Scientist: The target is a NarL/FixJ family DNA-binding response regulator from Methylobacteriaceae.

Target sequence: MSASTILVADPDEETRLALVEAVQRIAPDAVVIEAADGGALDRLLAESKVDVLFIDVGLPQTNGADIARWRRTGNPQGLIVLVTDMLAPRWSSVATRLGAYDVILKPLRDAHIARVLEAARVIARRLDLLVVEPGRATRALIRKLLGQSHFTFNILEAAGGHEAVRVTERRGIDLAIIEMTLPDYPALEVACRINDRHPGARLLMTGPAMEEGMRRQLATFGASGFLRKPFRFFDVDKAVHESFGLWHPYLINALRREEALAEGSLAEGALAEAPAARRAG

Starting minibinder: MDYAKELKKLYSKVERYLSPENRKSFEKVIKYLEENPDTSISDFIAFLSKLYRKAFATSNSKGISEAEREEVENNIIDYWEASLEEDER

Structure prediction before any mutation:
């Protein structure tokens, strides 16, 4: 696999150098290129397949329209990360409108950078995803929601457990989304078969509610999580990220929660969920 | 849009919290915008972000309330969001 190309776009030389050095520590094989303004950024994006763009929100000679253009014409698997020293929660809304992957608060920490770079490596892969869901409309919804993701999925479908087992035996599986109530076969047995045949596969179970005994069973099988119906894009996207051990892309909410705890106030959980971004997603 | 007028409005609200150096920075940018009425929204956003970084983004910054700092940040975000409409160019 060729080395990842990371572009650092920031008008401040000291900040650019610090970020370049952090990327080099975390991913020593990566190619790091730099831009101090939008003109340089445009030229570099035209010349290179960029896997991750870290861009300061105050970069001269560029704006949201320029970034949206890059999203349409550039590397479809490339991640845009907005970098800011502003605390305003609205940056998650801006990131959503741009199709950016994340917003990160300065000063950047190696842990945050590493999580972005790890996500980029997973997202660069084409992932085989099995959806086991009897309802045709529900399968269509899941496919639609997955299409909004930064992840690239080869989606395999099964309407029941027996079909799911046949797919499991013939195809590679990186992730499975399995409805708990199947018409022909126990869903947990399907999960077990996938786990046995593809030990690296991640398992997400879905249903209207998780009963208490079911939680223990899911933990025993090593299921990555549970998607409670009805779910929205944010719920699916978060579950997929977590199943691969990734932080969900709106890391700014975690930083705000840490700040709220330091001030002795976590306003009844509201800040921890980033209401605008979560409700939009 | 008259970005010099917009920046003057912001400056009048926060001037009392600015160091002499930061006041000079605001005044310099205002003068530049007056002399360059064709300044793009991209460049205006960059000017605002630089002024914010110098004056308000430092940890332990004193004299300005959290609400006033957030107002400056939201003004920058407003222009950032407005720039998304520039896609027609």
């Amino acid at each position: 696999m060729s080395a990842s190309t990371i572009l650092v776009a920031d008008p401040d030389e000291e900040t650019r150098l610090a970020l370049v050095e952090a990327v080099q520590r975390i991913a020593p094989d990566a190619v790091v290129i730099e831009a101090a303004d939008g003109g340089a950024l445009d030229r570099l994006l035209a010349e290179s397949k960029v896997d991750v763009l870290f861009i300061d929100v105050g970069l001269p000679q560029t704006n949201g329209a320029d970034i949206a253009r890059w999203r349409r014409t550039g590397n479809p698997q490339g991640l845009i990360v907005l970098v800011t020293d502003m605390l305003a929660p609205r940056w998650s809304s801006v990131a959503t409108r741009l199709g950016a992957y994340d917003v990160i608060l300065k000063p950047l920490r190696d842990a945050h950078i590493a999580r972005v770079l790890e996500a980029a490596r997973v997202i660069a892969r084409r992932l085989d995803l099995l959806v086991v869901e009897p309802g045709r409309a529900t399968r269509a919804l899941i496919r639609k929601l997955l299409g909004q993701s930064h992840f690239t999925f080869n989606i395999l479908e099964a309407a029941g457990g027996h079909e799911a087992v046949r797919v499991t035996e013939r195809r590679g599986i990186d992730l499975a989304i399995i409805e708990m109530t199947l018409p022909d076969y126990p869903a947990l047995e399907v999960a077990c078969r996938i786990n046995d045949r593809h030990p690296g596969a991640r398992l997400l179970m879905t249903g209207p509610a998780m009963e208490e005994g079911m939680r223990r069973q899911l933990a025993t099988f090593g299921a990555s999580g549970f998607l409670r119906k009805p779910f929205r894009f944010f719920d699916v996207d978060k579950a997929v990220h977590e199943s691969f051990g990734l932080w969900h892309p709106y890391l700014i909410n975690a930083l705000r929660r840490e700040e709220a705890l330091a001030e002795g106030s976590l306003a009844e959980g509201a800040l921890a969920e980033a209401p605008a971004a979560r409700r939009a997603g | 849009m008259d970005y010099a007028k917009e920046l003057k409005k912001l400056y009048s609200k926060v001037e009392r919290y600015l160091s002499p150096e930061n006041r000079k920075s605001f005044e310099k940018v205002i003068k530049y915008l007056e002399e360059n009425p064709d300044t793009s929204i991209s460049d205006f956003i960059a000017f605002l972000s630089k002024l914010y970084r110098k004056a308000f983004a430092t940890s332990n910054s004193k004299g300005i309330s959290e609400a006033e700092r957030e107002e400056v940040e939201n003004n920058i975000i407003d222009y950032w969001e407005a720039s998304l409409e520039e896609d027609e160019r």

Colleague: Every structure and effect on binding here is a computed estimate, not a measurement.

Scientist: How does putting aspartate in place of the binder's Glu70, asparagine in place of Glu73 and serine in place of Asn74 change binding?

Colleague: It erodes predicted binding, so the starting design remains the template, the best so far and the basis for the next mutant. Glu73 rests against the target's Met86 and Ala88 and hydrogen-bonds to the backbone of Leu87 and Ala88. The shorter Asn73 reaches only Met86. That loss may outweigh Ser74's new hydrogen bonds to target Arg90, though no swap is tested alone.

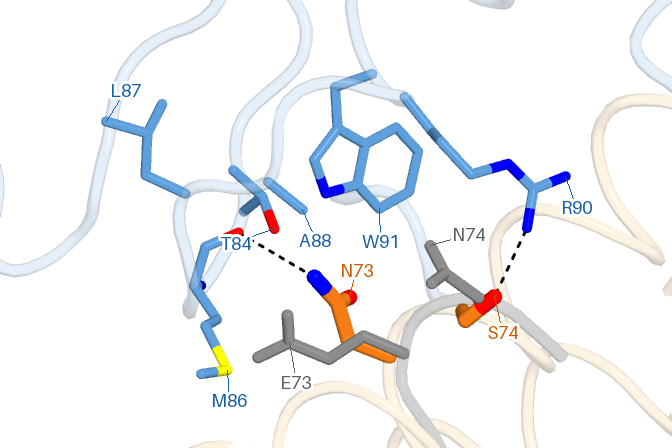
Asparagine in place of Glu73 and serine in place of Asn74 near target Met86, Ala88 and Arg90, with old side chains gray, new ones orange and target residues blue. Only one of the repeated predictions is pictured each time, with dashes for its possible hydrogen bonds; some don't hold up in repeat predictions, and the text doesn't count them.

Scientist: What consequence does threonine in place of the binder's Trp80 have?

Colleague: Predicted binding becomes far weaker. Tryptophan lies against the target's Val57, Gly64, Ile67, Trp91, Val94 and Leu98, and hydrogen-bonds to that Val57's backbone. The mutant cannot be placed reliably on the target, probably because threonine is too small to fill this hydrophobic pocket.

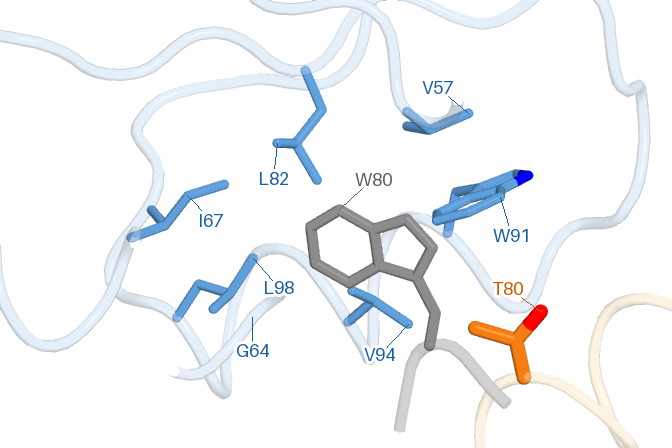
Threonine in place of Trp80, overlaid on the template's pose, among target Val57, Trp91, Val94 and Leu98.

Scientist: Does glycine in place of the binder's Ser42 give the target a stronger partner?

Colleague: Yes, a stronger one by prediction, and it becomes the template. Serine touches the target's Thr62 and Asn63, hydrogen-bonding to the latter, while glycine only grazes that loop. Lost contact doesn't explain a gain, though the loop may sit more easily without a side chain there.

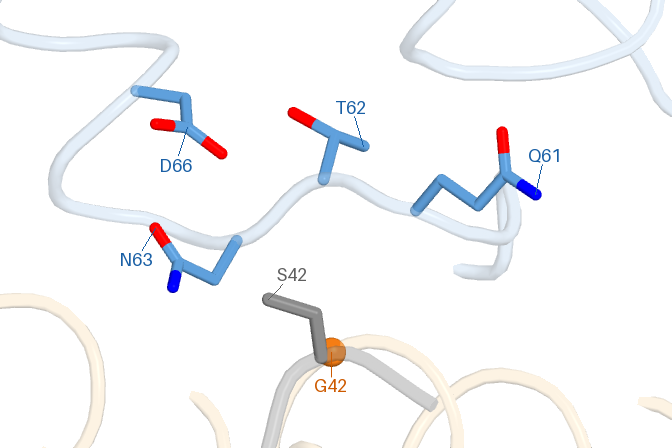
Glycine in place of Ser42, beside target Thr62 and Asn63.

Scientist: Is glutamate in place of the binder's Asn74 an upgrade or a downgrade?

Colleague: A large predicted downgrade. A backbone hydrogen bond with target Arg90 gives way to simple packing, and the binder's neighboring Glu73 loses its hold on target Leu87 and Ala88. An acid near arginine looks attractive, but the disturbance next door may cost more.

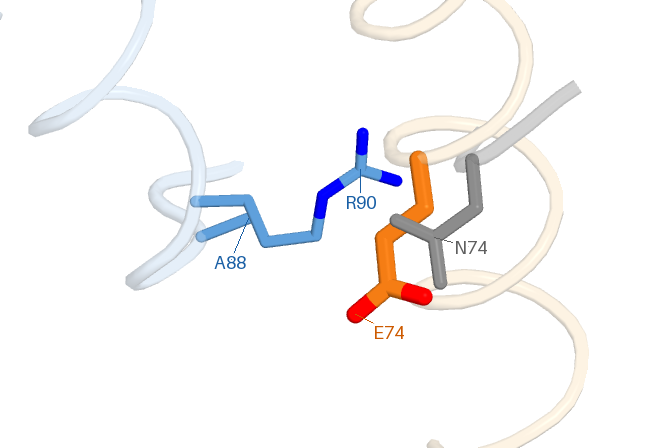
Glutamate in place of Asn74, near target Ala88 and Arg90.

Scientist: Take leucine in place of the binder's Arg53, glutamine in place of Glu70 and isoleucine in place of Leu84. Do they impair binding?

Colleague: Yes, predicted binding is severely impaired, with no dependable bound arrangement. In the template, Arg53 forms salt bridges with target Asp56 and Asp85, Leu84 meets target Gly64, Arg97 and Leu98, and Glu70 makes little contact. Leucine cannot keep those bridges, a plausible cause, but the other swaps may contribute.

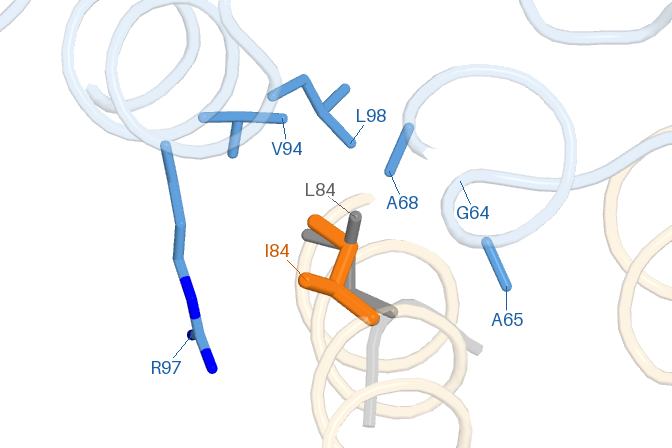
Isoleucine in place of Leu84, near target Gly64, Arg97 and Leu98.

Scientist: Briefly, how does lysine in place of the binder's Arg69 change binding?

Colleague: It leaves predicted binding about as is, and the template stays. Arginine only brushes target Leu87, and lysine keeps the charge with no lasting contact, so little seems at stake.

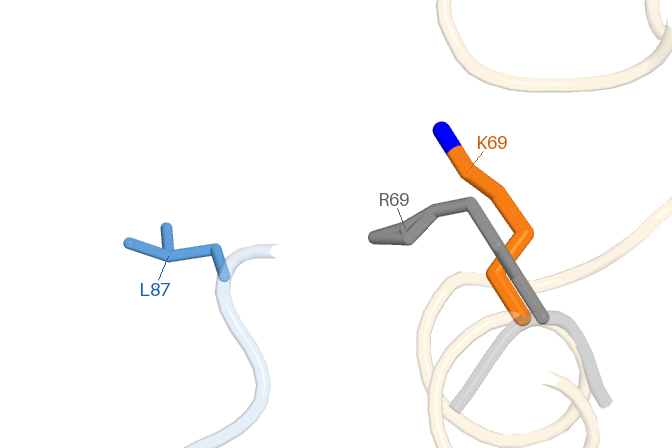
Lysine in place of the binder's Arg69, near target Leu87.

Scientist: What follows from arginine in place of the binder's Glu81?

Colleague: Binding is expected to become much weaker. Glutamate pairs with the target's Arg90 and Arg97. Arginine still touches target Val94, but gives up both salt bridges and brings positive charge close to Arg90, which probably repels it. The binder's Glu73 also loses its bonds to the target backbone.

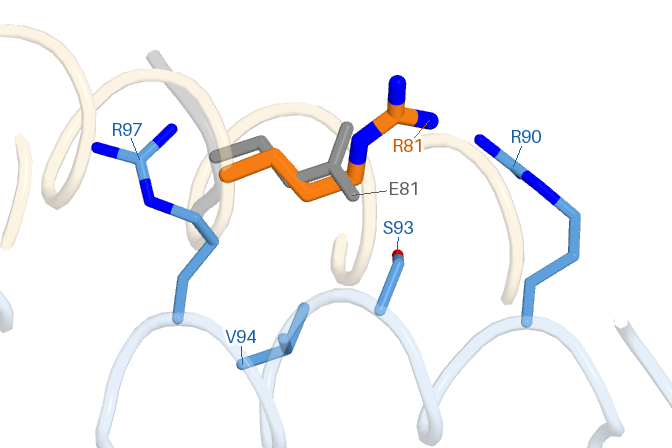
Arginine in place of Glu81, facing target Arg90, Val94 and Arg97.

Scientist: With glutamate in place of Arg53, glycine in place of Ala57 and alanine in place of Glu70, is the binder a stronger partner?

Colleague: No, a far weaker one as modelled, with no trustworthy placement on the target. Glu53 would face the target's Asp56 and Asp85 with a like charge where arginine complements them. The binder's Ala57 also leans on Asp85, and glycine removes that side chain and may loosen the helix. Glu70 is peripheral, so charge reversal is my main suspect, though it isn't isolated.

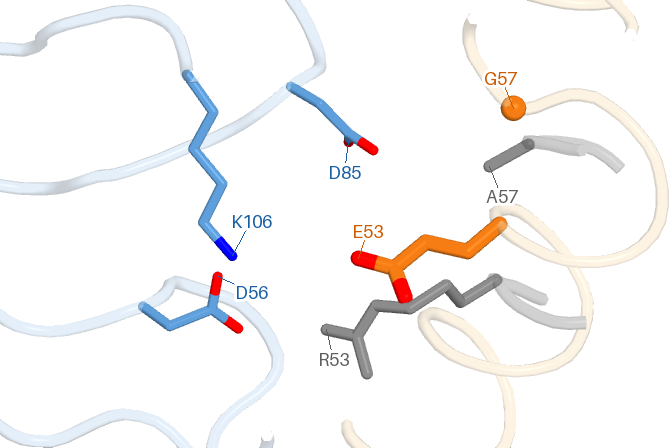
Glutamate in place of Arg53 and glycine in place of Ala57, near target Asp56, Asp85 and Lys106.

Scientist: Is the mutant with phenylalanine in place of the binder's Leu84 an upgrade or a downgrade?

Colleague: A predicted upgrade, and the new template. Phenylalanine meets the same target residues as leucine, Gly64, Arg97 and Leu98, and its broad ring may cover them better. Elsewhere, the binder's Glu73 and Ile76 gain contact with target Trp91, although its Asn74 and Glu81 give up some contact.

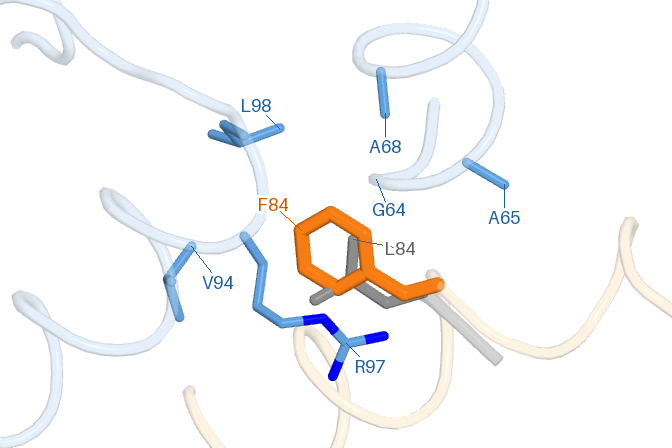
Phenylalanine in place of Leu84, beside target Gly64, Arg97 and Leu98.

Scientist: Does valine in place of the binder's Ser61 impair binding?

Colleague: Yes, computed binding is greatly impaired. Neither residue stays in touch with the target, so contacts don't explain it. This position is in a binder loop, whose shape might not suit a branched, hydrophobic side chain.

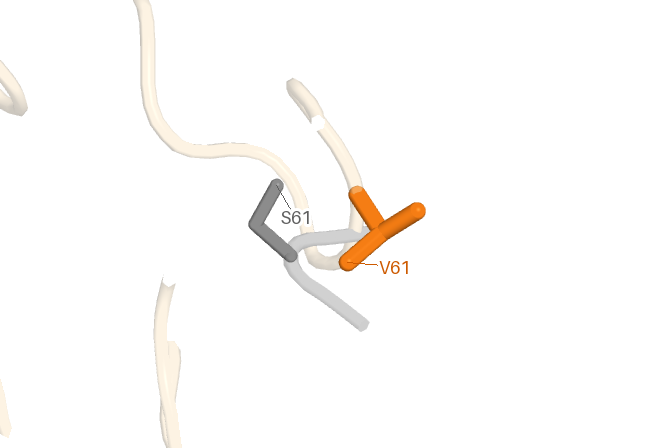
Valine in place of Ser61, with no target residue close enough to draw.

Scientist: How does lysine in place of the binder's Glu35 affect binding?

Colleague: Predicted binding stays much the same, so the swap isn't kept. Neither side chain on this second helix engages the target. The binder's Glu70 picks up contact with target Pro89, with no evident benefit.

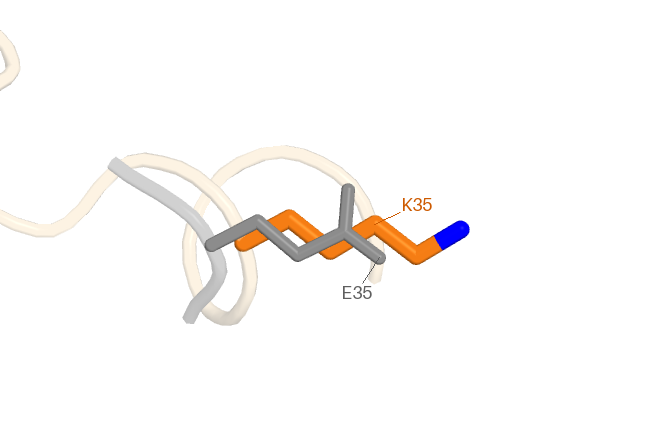
Lysine in place of Glu35, with no target residue in view.

Scientist: What is the consequence of valine in place of each of the binder's Ser49, Ala57 and Arg69?

Colleague: Modelled binding becomes stronger, and all three swaps enter the template. Ser49 only skims the target's Val57, Gly58 and Met86, whereas Val49 settles against them. The binder's new Val57 just grazes target Asp85, its Val69 has no stable contact, and its Glu73 loses a hydrogen bond to target Trp91. Better nonpolar packing at position 49 is a likely reason, but the credit belongs to the set.

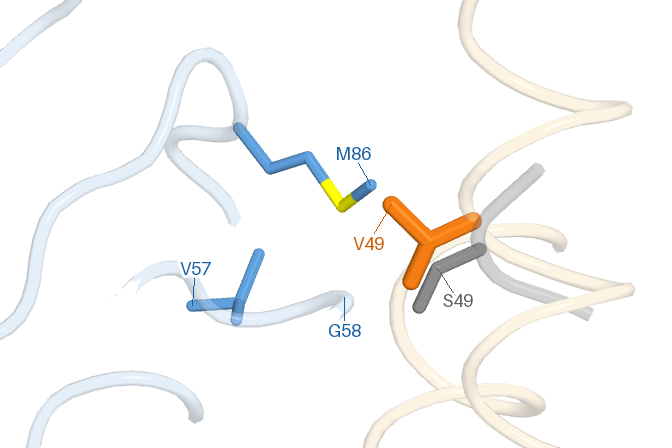
Valine in place of Ser49, beside target Val57, Gly58 and Met86.

Scientist: Do asparagine in place of the binder's Gly42, glutamate in place of Asn74 and methionine in place of Phe84 make a stronger partner than the template?

Colleague: No, a much weaker one is predicted. Locally each looks useful: Asn42 hydrogen-bonds to the backbone of target Thr62, Glu74 trades a backbone hydrogen bond for a salt bridge with target Arg90, and Met84 adds contact with target Val94. But the binder's Glu73 and Ser83 lose bonds to the target backbone at Leu87 and Gly64, respectively. Glu74 is harmful alone in an earlier template, so it may be responsible in part.

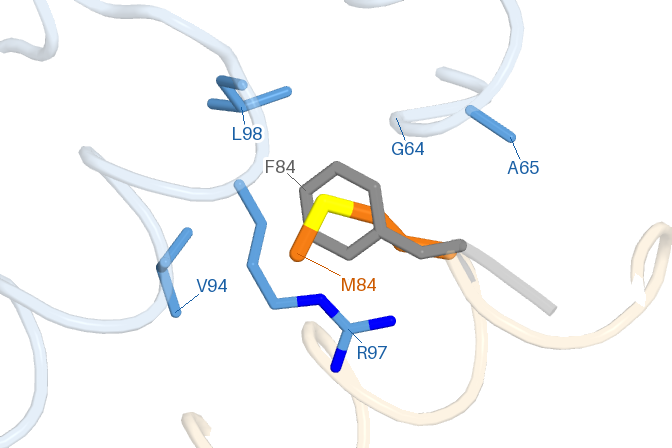
Methionine in place of Phe84, near target Gly64, Val94, Arg97 and Leu98.

Scientist: Is lysine in place of the binder's Glu21 a step up or down?

Colleague: Neither; the prediction is a sideways move, and the template stands. This second-helix position has no persistent target contact with either charge.

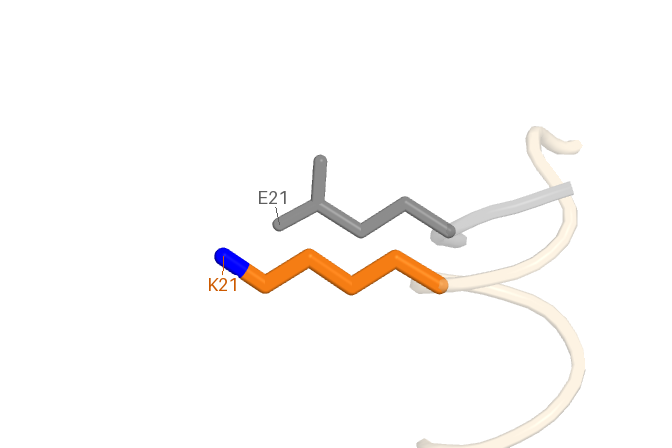
Lysine in place of Glu21, with no target residue nearby.

Scientist: Does glutamate in place of the binder's Lys28 impair binding?

Colleague: No, expected binding is left essentially intact, and the template keeps lysine. Neither residue holds on to the target, which probably explains why the second helix tolerates this reversal too.

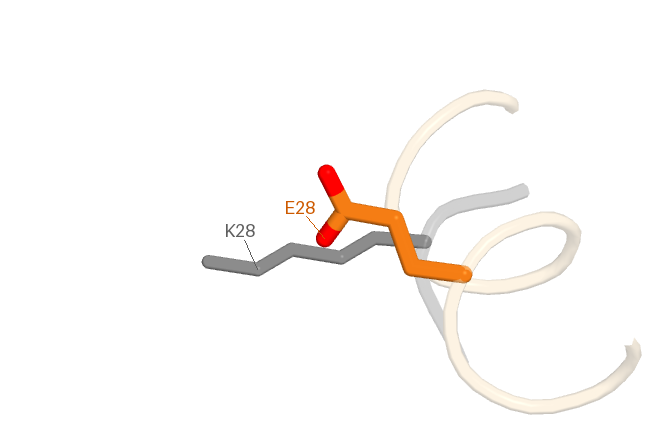
Glutamate in place of Lys28, with no target residue in range.

Scientist: How does binding change with glutamate in place of the binder's Lys28, valine in place of Lys54 and serine in place of Thr58?

Colleague: Hardly at all in the prediction, so none is carried forward. Positions 54 and 58 share the third helix with the binder's Arg53, yet like position 28 they make no sustained target contact before or after.

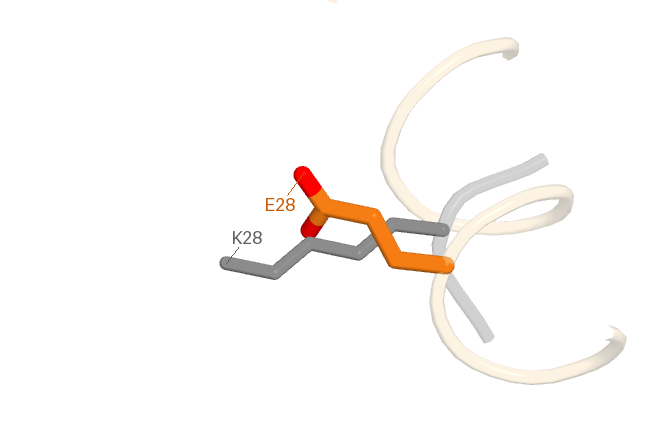
Glutamate in place of Lys28 in the triple mutant, with no target residue near enough to show.

Scientist: Which design is best overall?

Colleague: The one carrying Gly42, Val49, Val57, Val69 and Phe84. It is predicted to bind far better than the start, with a confidently modelled interface.

Final sequence: MDYAKELKKLYSKVERYLSPENRKSFEKVIKYLEENPDTSIGDFIAFLVKLYRKAFVTSNSKGISEAEVEEVENNIIDYWEASFEEDER

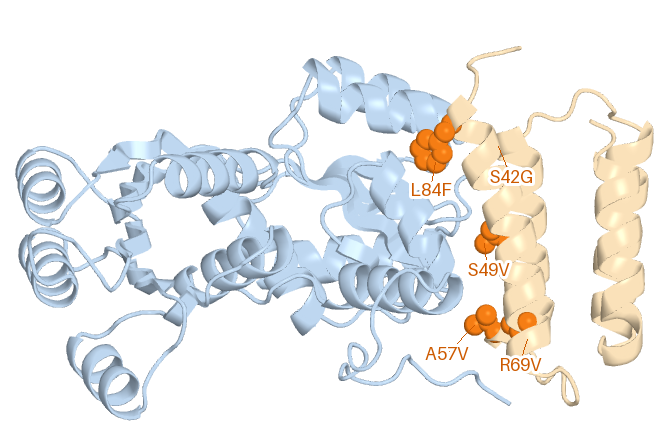
The final complex, with the target pale blue, the binder pale orange and side chains that differ from the start as orange spheres.

Scientist: What does this target want from a binder?

Colleague: The predictions favor a hydrophobic center on the binder's third and fourth helices. Trp80 fills the pocket around target Trp91 and Val94, supported by Ile76 and Ile77, with an aromatic ring at 84 and probably a small nonpolar side chain at 49. Around that center they favor matched charges: Arg53 for the target's Asp56 and Asp85, and Asp78 and Glu81 for its Arg90. They also favor glycine at binder position 42, and glutamate at 73 to reach the target backbone at Leu87 and Ala88.

They disfavor a small residue at binder position 80, positive charge at 81, glutamate at 74, valine in the loop at 61 and, less certainly, giving up Arg53. Charge reversals on the second helix offer little either way.